# Design review: a minibinder for a plant ARID domain-containing protein

The target was an ARID domain-containing protein from flowering plants (Mesangiospermae), and the sequence used may represent just one domain of it.

Target sequence: MSSDNESTPSQATVEMMATSPAKIKEYPEPLASHEVVVKDSSVFWDTLRRFHSIMSTKFMIPVIGGKELDLHVLYVEVTRRGGYEKVVVEKKWREVGGVFRFSATTTSASFVLRKHYLNLLFHYEQVHLFTARGPLLHPIGLFFFLKPSSIDYF

Starting binder, 64 residues: SEIVARLRDMLRNKGISPEEGQRFIKERKRRGYSEEVIDDLKDVFFEEVDKRYGLKAIEKFKFN

A model of the two together, with the target as the first chain:
């Protein structure tokens, strides 16, 4: 590994060094402003795909109740409520799910939406809504509320 | 709440079937437990079904 005094004059160079094989992923700079990704779905989809490529994570559009999930709508509805953590704490996942008008036979929709948000959008949210940098943050989930005696959760 | 923790213990530690977990929740819904408690029970239940059988298996379980 190179020392601190190596010539790394650009931010792109610094970001490449931050993603070196030290096995610690870190958040990149935002690919667009939150305002733009919310208002412009083409920018959202382009930056989301690029984000998963940068993070070396799998990106596939989920299907719920036989229909492709509109991740842009999901992102907008969650972030306008203050983000993933606030939706969990305020118990708003059913409200978010209601926007999608799933059939009555899709009784698990809010749980499934939450799992897809965690998998595909949580880290994107930290970068693009909260401008987080540094090592990846871990989401507060259902298991966090059940921690008192058993520590085998997350 | 205590009831949510009890279902979690039954599913994770005592190995009750998903069908038994579903019945547990439906009985509490019929008895008039609050929608908030029922949603918390469903979350614990769905997490366990997801772990055992994957996310798609969750669609098999209705609470009407």
């Amino acid at each position: 590994m190179s020392s601190d005094n190596e010539s790394t004059p650009s931010q792109a160079t610094v970001e490449m060094m931050a993603t070196s094989p030290a096995k610690i992923k870190e958040y990149p700079e935002p690919l667009a402003s939150h305002e733009v990704v919310v208002k412009d779905s083409s920018v959202f989809w382009d930056t989301l795909r690029r984000f998963h490529s940068i993070m070396s994570t799998k990106f596939m559009i989920p299907v719920i109740g036989g229909k492709e999930l509109d991740l842009h709508v999901l992102y907008v509805e969650v972030t306008r409520r203050g983000g993933y953590e606030k939706v969990v704490v305020e118990k708003k996942w059913r409200e978010v799910g209601g926007v999608f008008r799933f059939s009555a036979t899709t009784t698990s929709a809010s749980f499934v939406l939450r799992k897809h948000y965690l998998n595909l959008l949580f880290h994107y949210e930290q970068v693009h809504l909260f401008t987080a940098r540094g090592p990846l943050l871990h989401p507060i989930g259902l298991f966090f509320f059940l921690k008192p005696s058993s520590i085998d959760y997350f | 709440s205590e009831i949510v923790a009890r279902l979690r213990d039954m599913l994770r530690n005592k190995g009750i079937s998903p069908e038994e977990g579903q019945r547990f929740i439906k009985e509490r819904k019929r008895r008039g437990y609050s929608e908030e408690v029922i949603d918390d029970l469903k979350d614990v239940f769905f997490e366990e079904v997801d772990k055992r059988y994957g996310l798609k298996a969750i669609e098999k379980f209705k609470f009407n």

The site on the target combined positively charged side chains (Lys91, Arg94, Lys115 and Arg114) with a nonpolar patch at Phe111 and Val112, near a threonine-rich loop. The starting binder faced it with an acidic helix 3 and the hydrophobic side chains of helix 4. Below, residues numbered up to 64 belong to the binder, and higher numbers belong to the target.

All structures and binding outcomes here were predicted by computer, and none was measured. Each step changed the parent sequence, meaning the best design up to that point, and only improvements were carried forward.

## The periphery and the acidic face of helix 3

Step 1 combined Arg12Asn in helix 1 with Lys51Met in helix 3, where neither original residue had a lasting contact with the target. Predicted affinity was essentially unchanged. The binder shifted and its Leu55 reached the target's His116, but neither new side chain engaged, which may explain the neutral result.

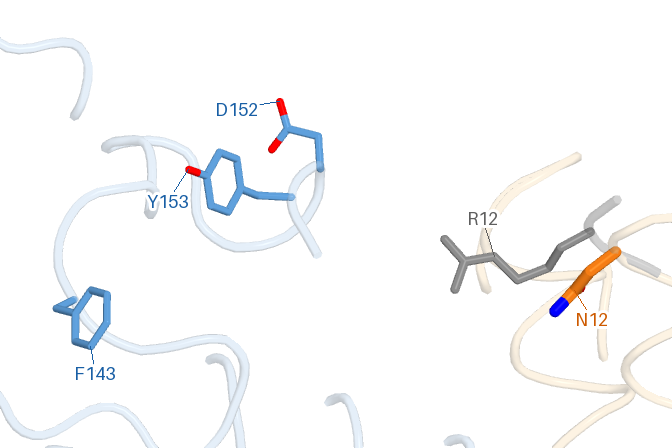
Arg12Asn, with the old side chain in gray, the new one in orange, and target residues Phe143, Asp152 and Tyr153 in blue. Dashes in these pictures mark polar contacts in a single prediction; a bond that most other predictions lack is treated as absent in the text.

Step 2, Lys62Thr, replaced a residue in the binder's terminal loop that hydrogen-bonded to the backbone of the target's Thr105. The calculation had no real preference. Thr62 made no stable contact, but in the shifted pose Lys42 met the target's Thr107 and Leu55 met His116, possibly offsetting the lost bond.

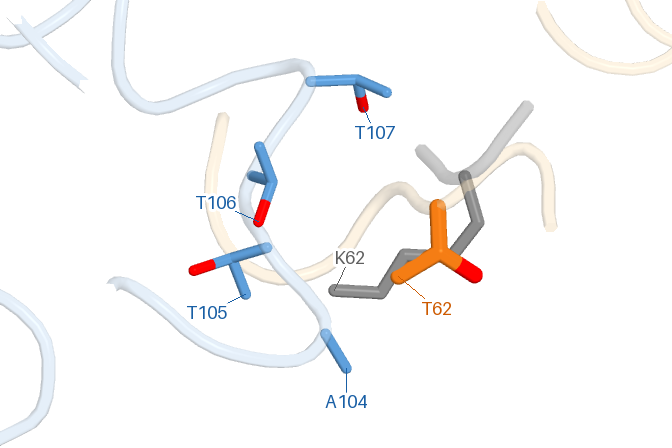
Lys62Thr beside target residues Ala104, Thr105, Thr106 and Thr107.

Step 3, Asp50Pro, changed a helix 3 residue that formed a salt bridge with the target's Lys115. The variant was predicted to bind far worse, and it could not be placed reliably on the target. Proline removes the charge and lacks the backbone amide hydrogen that a helix uses, so both effects may have contributed.

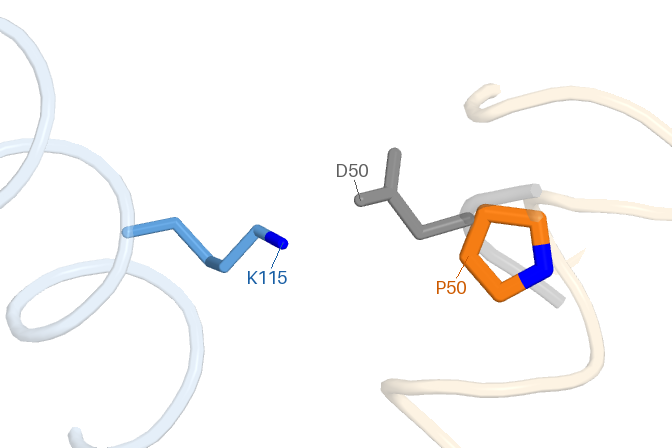
Asp50Pro, overlaid on the parent's pose, with target Lys115.

Step 4 made Asp39Gln at a salt bridge between helix 3 and the target's Arg94. This was expected to reduce affinity. Gln39 still lay against Arg94 and hydrogen-bonded to it, but the binder's Glu35 also lost its bridge to that arginine. A neutral amide seemed an incomplete substitute for the negative charge.

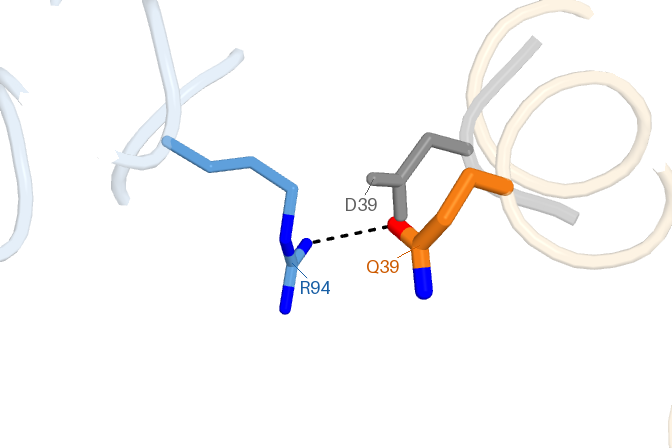
Asp39Gln with target Arg94.

## Helix 1 and the central contacts

Step 5 paired Ala5Leu with Arg12Val, at two helix 1 positions that had no consistent target contact. The calculation strongly favored the pair, and both changes entered the parent sequence. The pose shifted and Leu5 packed against the target's Leu146, while Val12 remained unengaged. The new hydrophobic contact was the likeliest explanation, although neither change was tested alone.

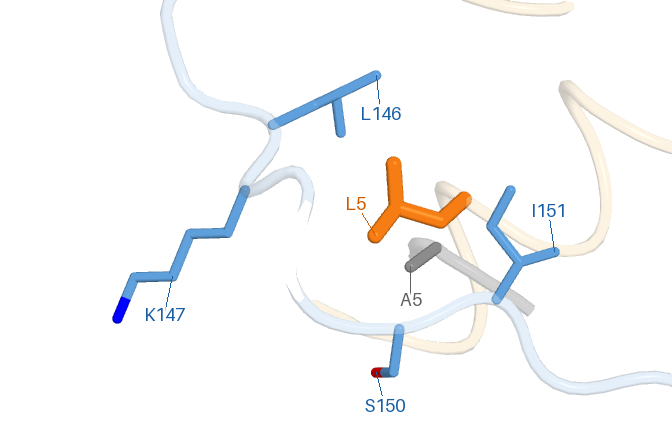
Ala5Leu with target Leu146, Lys147, Ser150 and Ile151.

Step 6 introduced Arg8Lys and Asp43Ser. Arg8 had grazed the target's Phe143 and Leu146, while Asp43, bridged to Arg114 in the starting design, now rested against Leu142. Much worse binding was predicted, with no dependable pose. Shortening residue 43 may have removed useful packing, but the two effects could not be separated.

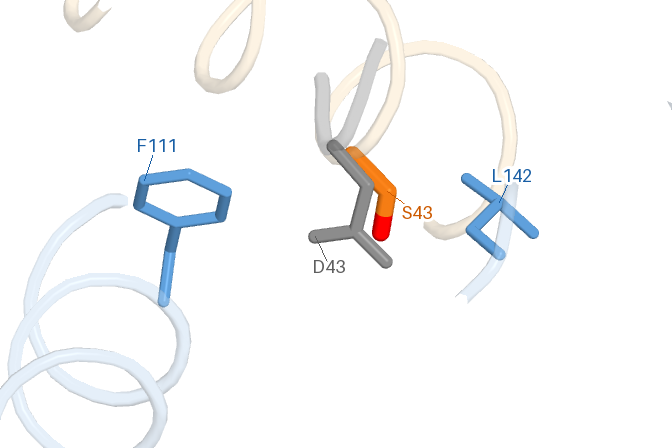
Asp43Ser with target Phe111 and Leu142.

Step 7, Leu5Glu, put an acid in place of the leucine touching the target's Leu146. The calculation disfavored it. Glu5 held no contact and the binder moved, consistent with a charged group being poorly suited to a nonpolar partner. This supported a role for Leu5 in the earlier gain.

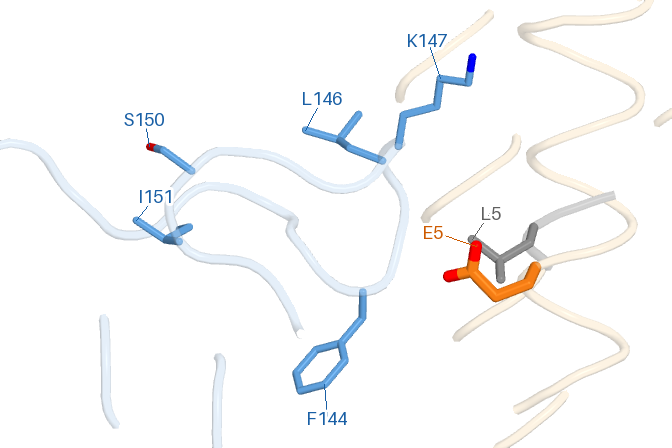
Leu5Glu with target Phe144, Leu146, Lys147, Ser150 and Ile151.

Step 8 joined Phe24Tyr, at a helix 2 position without regular target contact, to Asp39Ser, at the bridge to the target's Arg94. Together they were expected to reduce affinity sharply. No trustworthy pose emerged. Loss of the Asp39 charge would fit step 4, though the added hydroxyl at position 24 might also have disturbed the binder's fold.

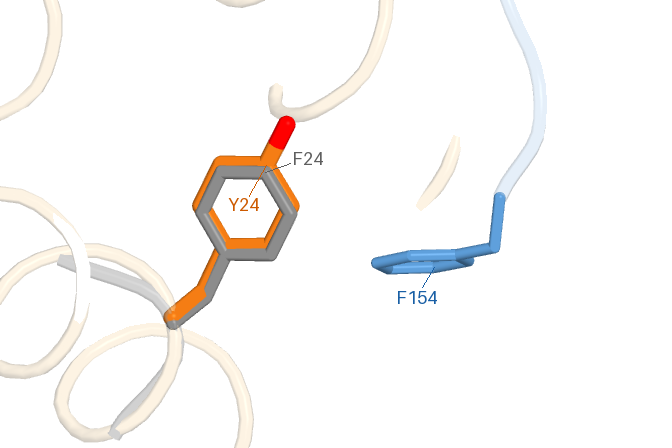
Phe24Tyr, superimposed on the parent's pose, with target Phe154.

Step 9 tried Arg8Gln with Leu55Phe. Arg8 had lightly brushed the target's Phe143 and Leu146, and Leu55 in helix 4 had packed against Phe111 and Lys115. This variant was predicted to bind much worse. In a shifted pose, Gln8 touched Leu146, and Phe55 spread across Phe111, Val112, Lys115 and His116. These broader contacts did not explain the decline.

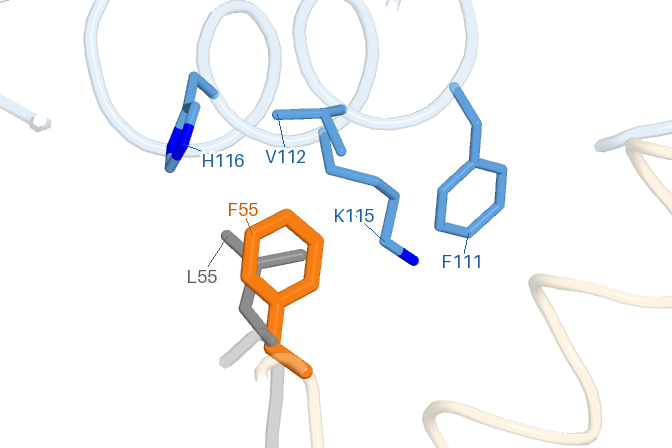
Leu55Phe with target Phe111, Val112, Lys115 and His116.

Step 10, Arg6Leu with Asp9Tyr, replaced two charged helix 1 residues that had no settled partner on the target. The pair was strongly disfavored by the calculation, and the binder's placement became uncertain. The contacts offered no reason, although the original charges may have helped stabilize the binder itself.

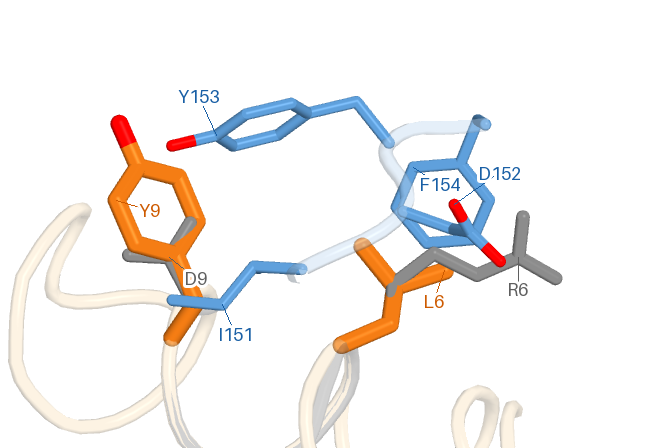
Arg6Leu and Asp9Tyr, overlaid on the parent's pose, with target Ile151, Asp152, Tyr153 and Phe154.

Step 11 made Met10Phe and Lys14Leu, also at helix 1 positions lacking sustained target contact. Predicted binding was far worse. The binder adopted a different pose, with Phe10 against the target's Phe143 and Ile151, and Leu14 against Phe143. The extra hydrophobic surface may have encouraged a competing, less favorable arrangement.

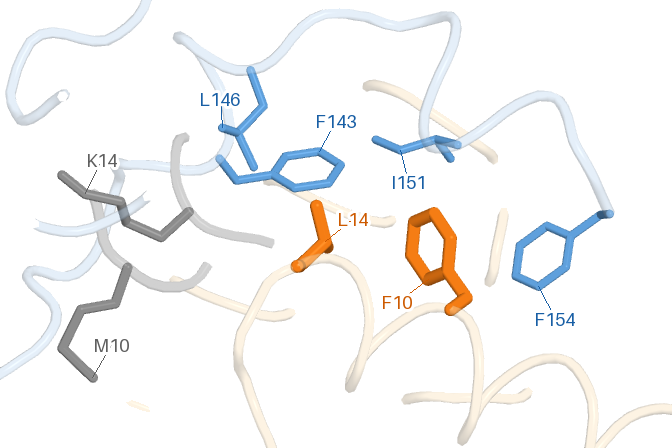
Lys14Leu and Met10Phe, with the parent laid onto the new pose, near target Phe143, Leu146, Ile151 and Phe154.

Step 12 combined Arg6Phe with Glu47Asp. Arg6 had no stable target partner, whereas Glu47 lay against the target's Phe111 and Phe143 and bridged to both Arg114 and Lys115. The changes were expected to reduce affinity greatly, and they left no reliable pose. Aspartate keeps the charge but may have been too short to serve these partners; Arg6Phe could also have been responsible.

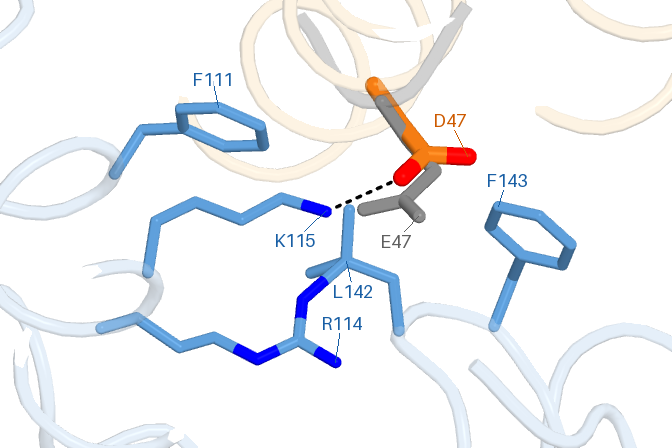
Glu47Asp with target Phe111, Arg114, Lys115, Leu142 and Phe143.

## Helix 4 and the terminal loop

Step 13, Ile58Val, removed one carbon from a helix 4 side chain resting on the target's Phe111. It was expected to enhance affinity, and Val58 joined the parent sequence. Valine kept the Phe111 contact, while Asp50 gained packing against that ring and Leu55 reached His116. The smaller side chain probably let its neighbors settle closer to the target.

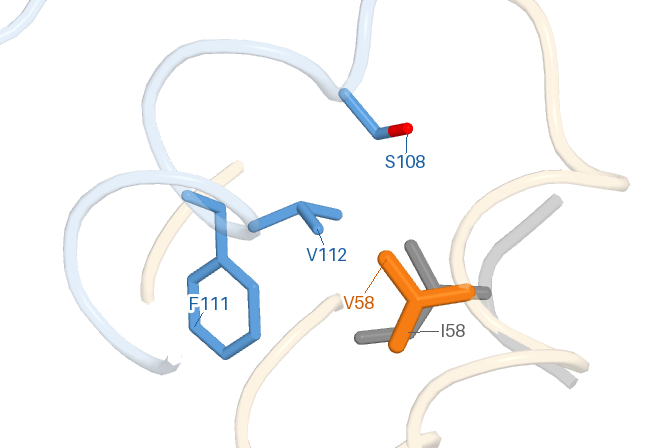
Ile58Val with target Ser108, Phe111 and Val112.

Step 14 brought together Asp50Gln and Phe61Arg. Asp50 had touched the target's Phe111 and bridged to Lys115, and Phe61 in the loop had only skimmed Thr107. The calculation heavily disfavored this variant. It sat in another pose, where neither new residue held the target. Losing the bridge was a plausible cause, as in step 3, but the loop change may have shared the blame.

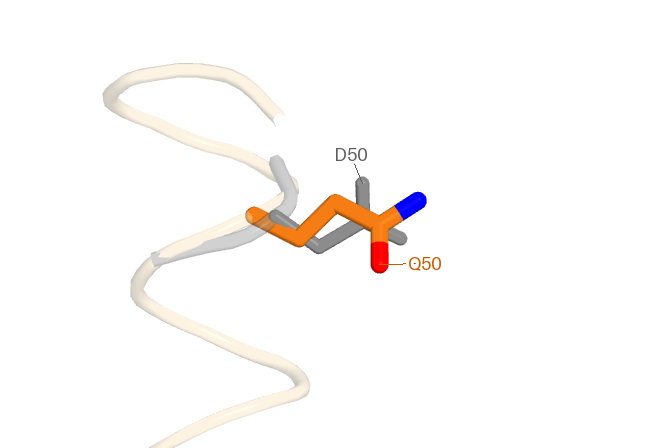
Asp50Gln, with the parent laid onto the new pose and no target residue near enough to draw.

Step 15, Phe63Thr, changed a loop residue whose backbone hydrogen-bonded to the target's Thr107. The design was predicted to bind far worse. Its pose differed, and Thr63 had no persistent contact. Because threonine can make the same backbone bond, the phenyl ring may have mattered indirectly, by holding the loop in shape.

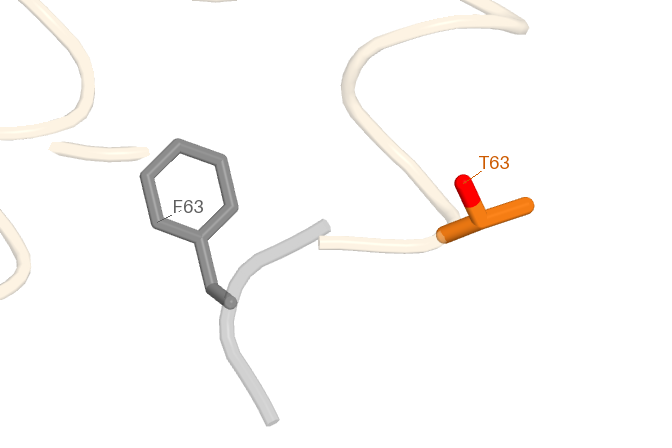
Phe63Thr, with the parent superimposed on the new pose and no target residue within drawing range.

## The salt bridges and the surface around target Phe111

Step 16, Glu47Gln, neutralized the side chain that bridged to the target's Arg114 and Lys115 and lay against Phe111 and Phe143. Worse binding was predicted. Gln47 packed against Phe111, Leu142 and Phe143 but formed neither bridge. Asp43 traded its Leu142 contact for a bridge to Arg114, Lys42 moved clear of the similarly charged Arg94, and Phe63 lost its bond to Thr107. With length and packing largely preserved at position 47, the missing charge was the probable cause.

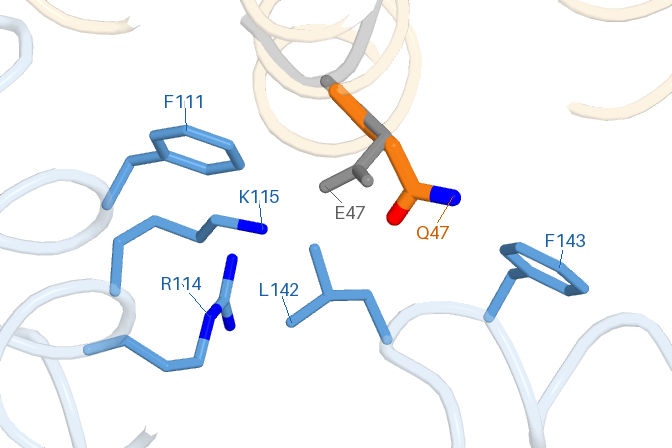
Glu47Gln with target Phe111, Arg114, Lys115, Leu142 and Phe143.

Step 17, Asp40Ile, placed a hydrophobic residue where the binder had a salt bridge to the target's Lys91. The change was disfavored by the calculation. Ile40 found the target's Phe145 and Asp43 gained contact with Phe143, but the Glu35 bridge to Arg94 and the Phe63 bond to Thr107 disappeared. The added packing apparently did not repay the lost polar interactions.

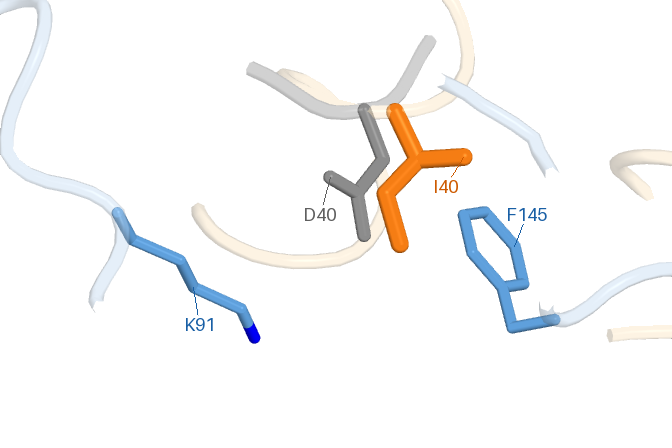
Asp40Ile with target Lys91 and Phe145.

Step 18, Val58Leu, enlarged the helix 4 residue lying on the target's Phe111. It was expected to reduce affinity. Leu58 still touched the ring, Phe46 reached Thr107, and Lys42 no longer sat near Arg94. However, Asp50 came away from Phe111 and Val4 from Leu146. Together with step 13, this suggested that a compact residue here allowed better seating than either larger one.

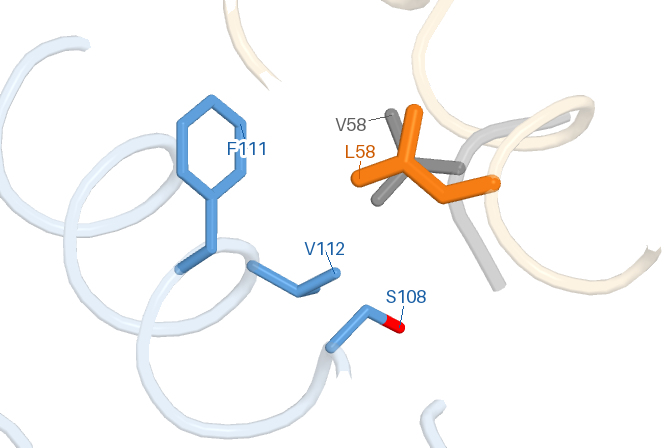
Val58Leu with target Ser108, Phe111 and Val112.

## The interface as a whole

The best design came from step 13 and carried Ala5Leu, Arg12Val and Ile58Val. It was predicted to bind far better than the starting binder, and its interface was modelled with confidence.

Final sequence: SEIVLRLRDMLVNKGISPEEGQRFIKERKRRGYSEEVIDDLKDVFFEEVDKRYGLKAVEKFKFN

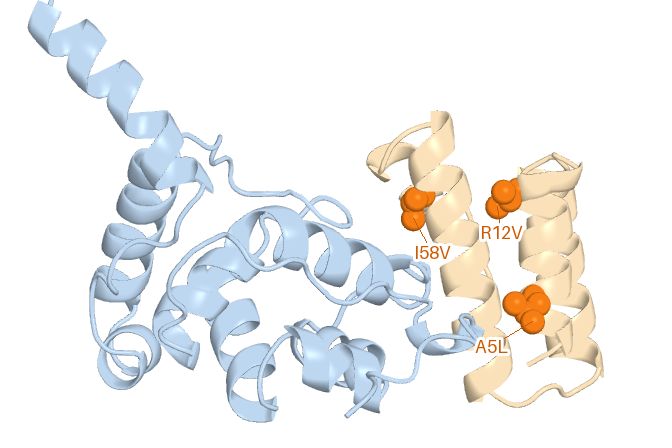
The final complex, with the target in pale blue, the binder in pale orange, and side chains that differ from the start as orange spheres.

The predictions favored an acidic helix 3 matched to the target's basic residues: Glu35 and Asp39 facing Arg94, Glu36 and Asp40 facing Lys91, Glu47 reaching Arg114 and Lys115, and Asp50 also pairing with Lys115. The evidence was clearest at positions 39, 40 and 47, where single uncharged replacements lowered predicted affinity even when they added packing.

Around these charges, the predictions favored closely fitted hydrophobic side chains. Val4 and Leu5 met the target's Leu146, while Phe46, Leu55 and Val58 covered the Phe111 patch, with valine preferred to isoleucine or leucine at position 58. Phenylalanine was preferred to threonine at position 63, in the loop beside the target's Thr105 and Thr107. The calculations argued against removing the helix 3 charges, putting proline in that helix, or placing an acid at position 5. On the weaker evidence of paired changes, they also argued against adding bulky hydrophobic residues to the parts of helix 1 outside the interface.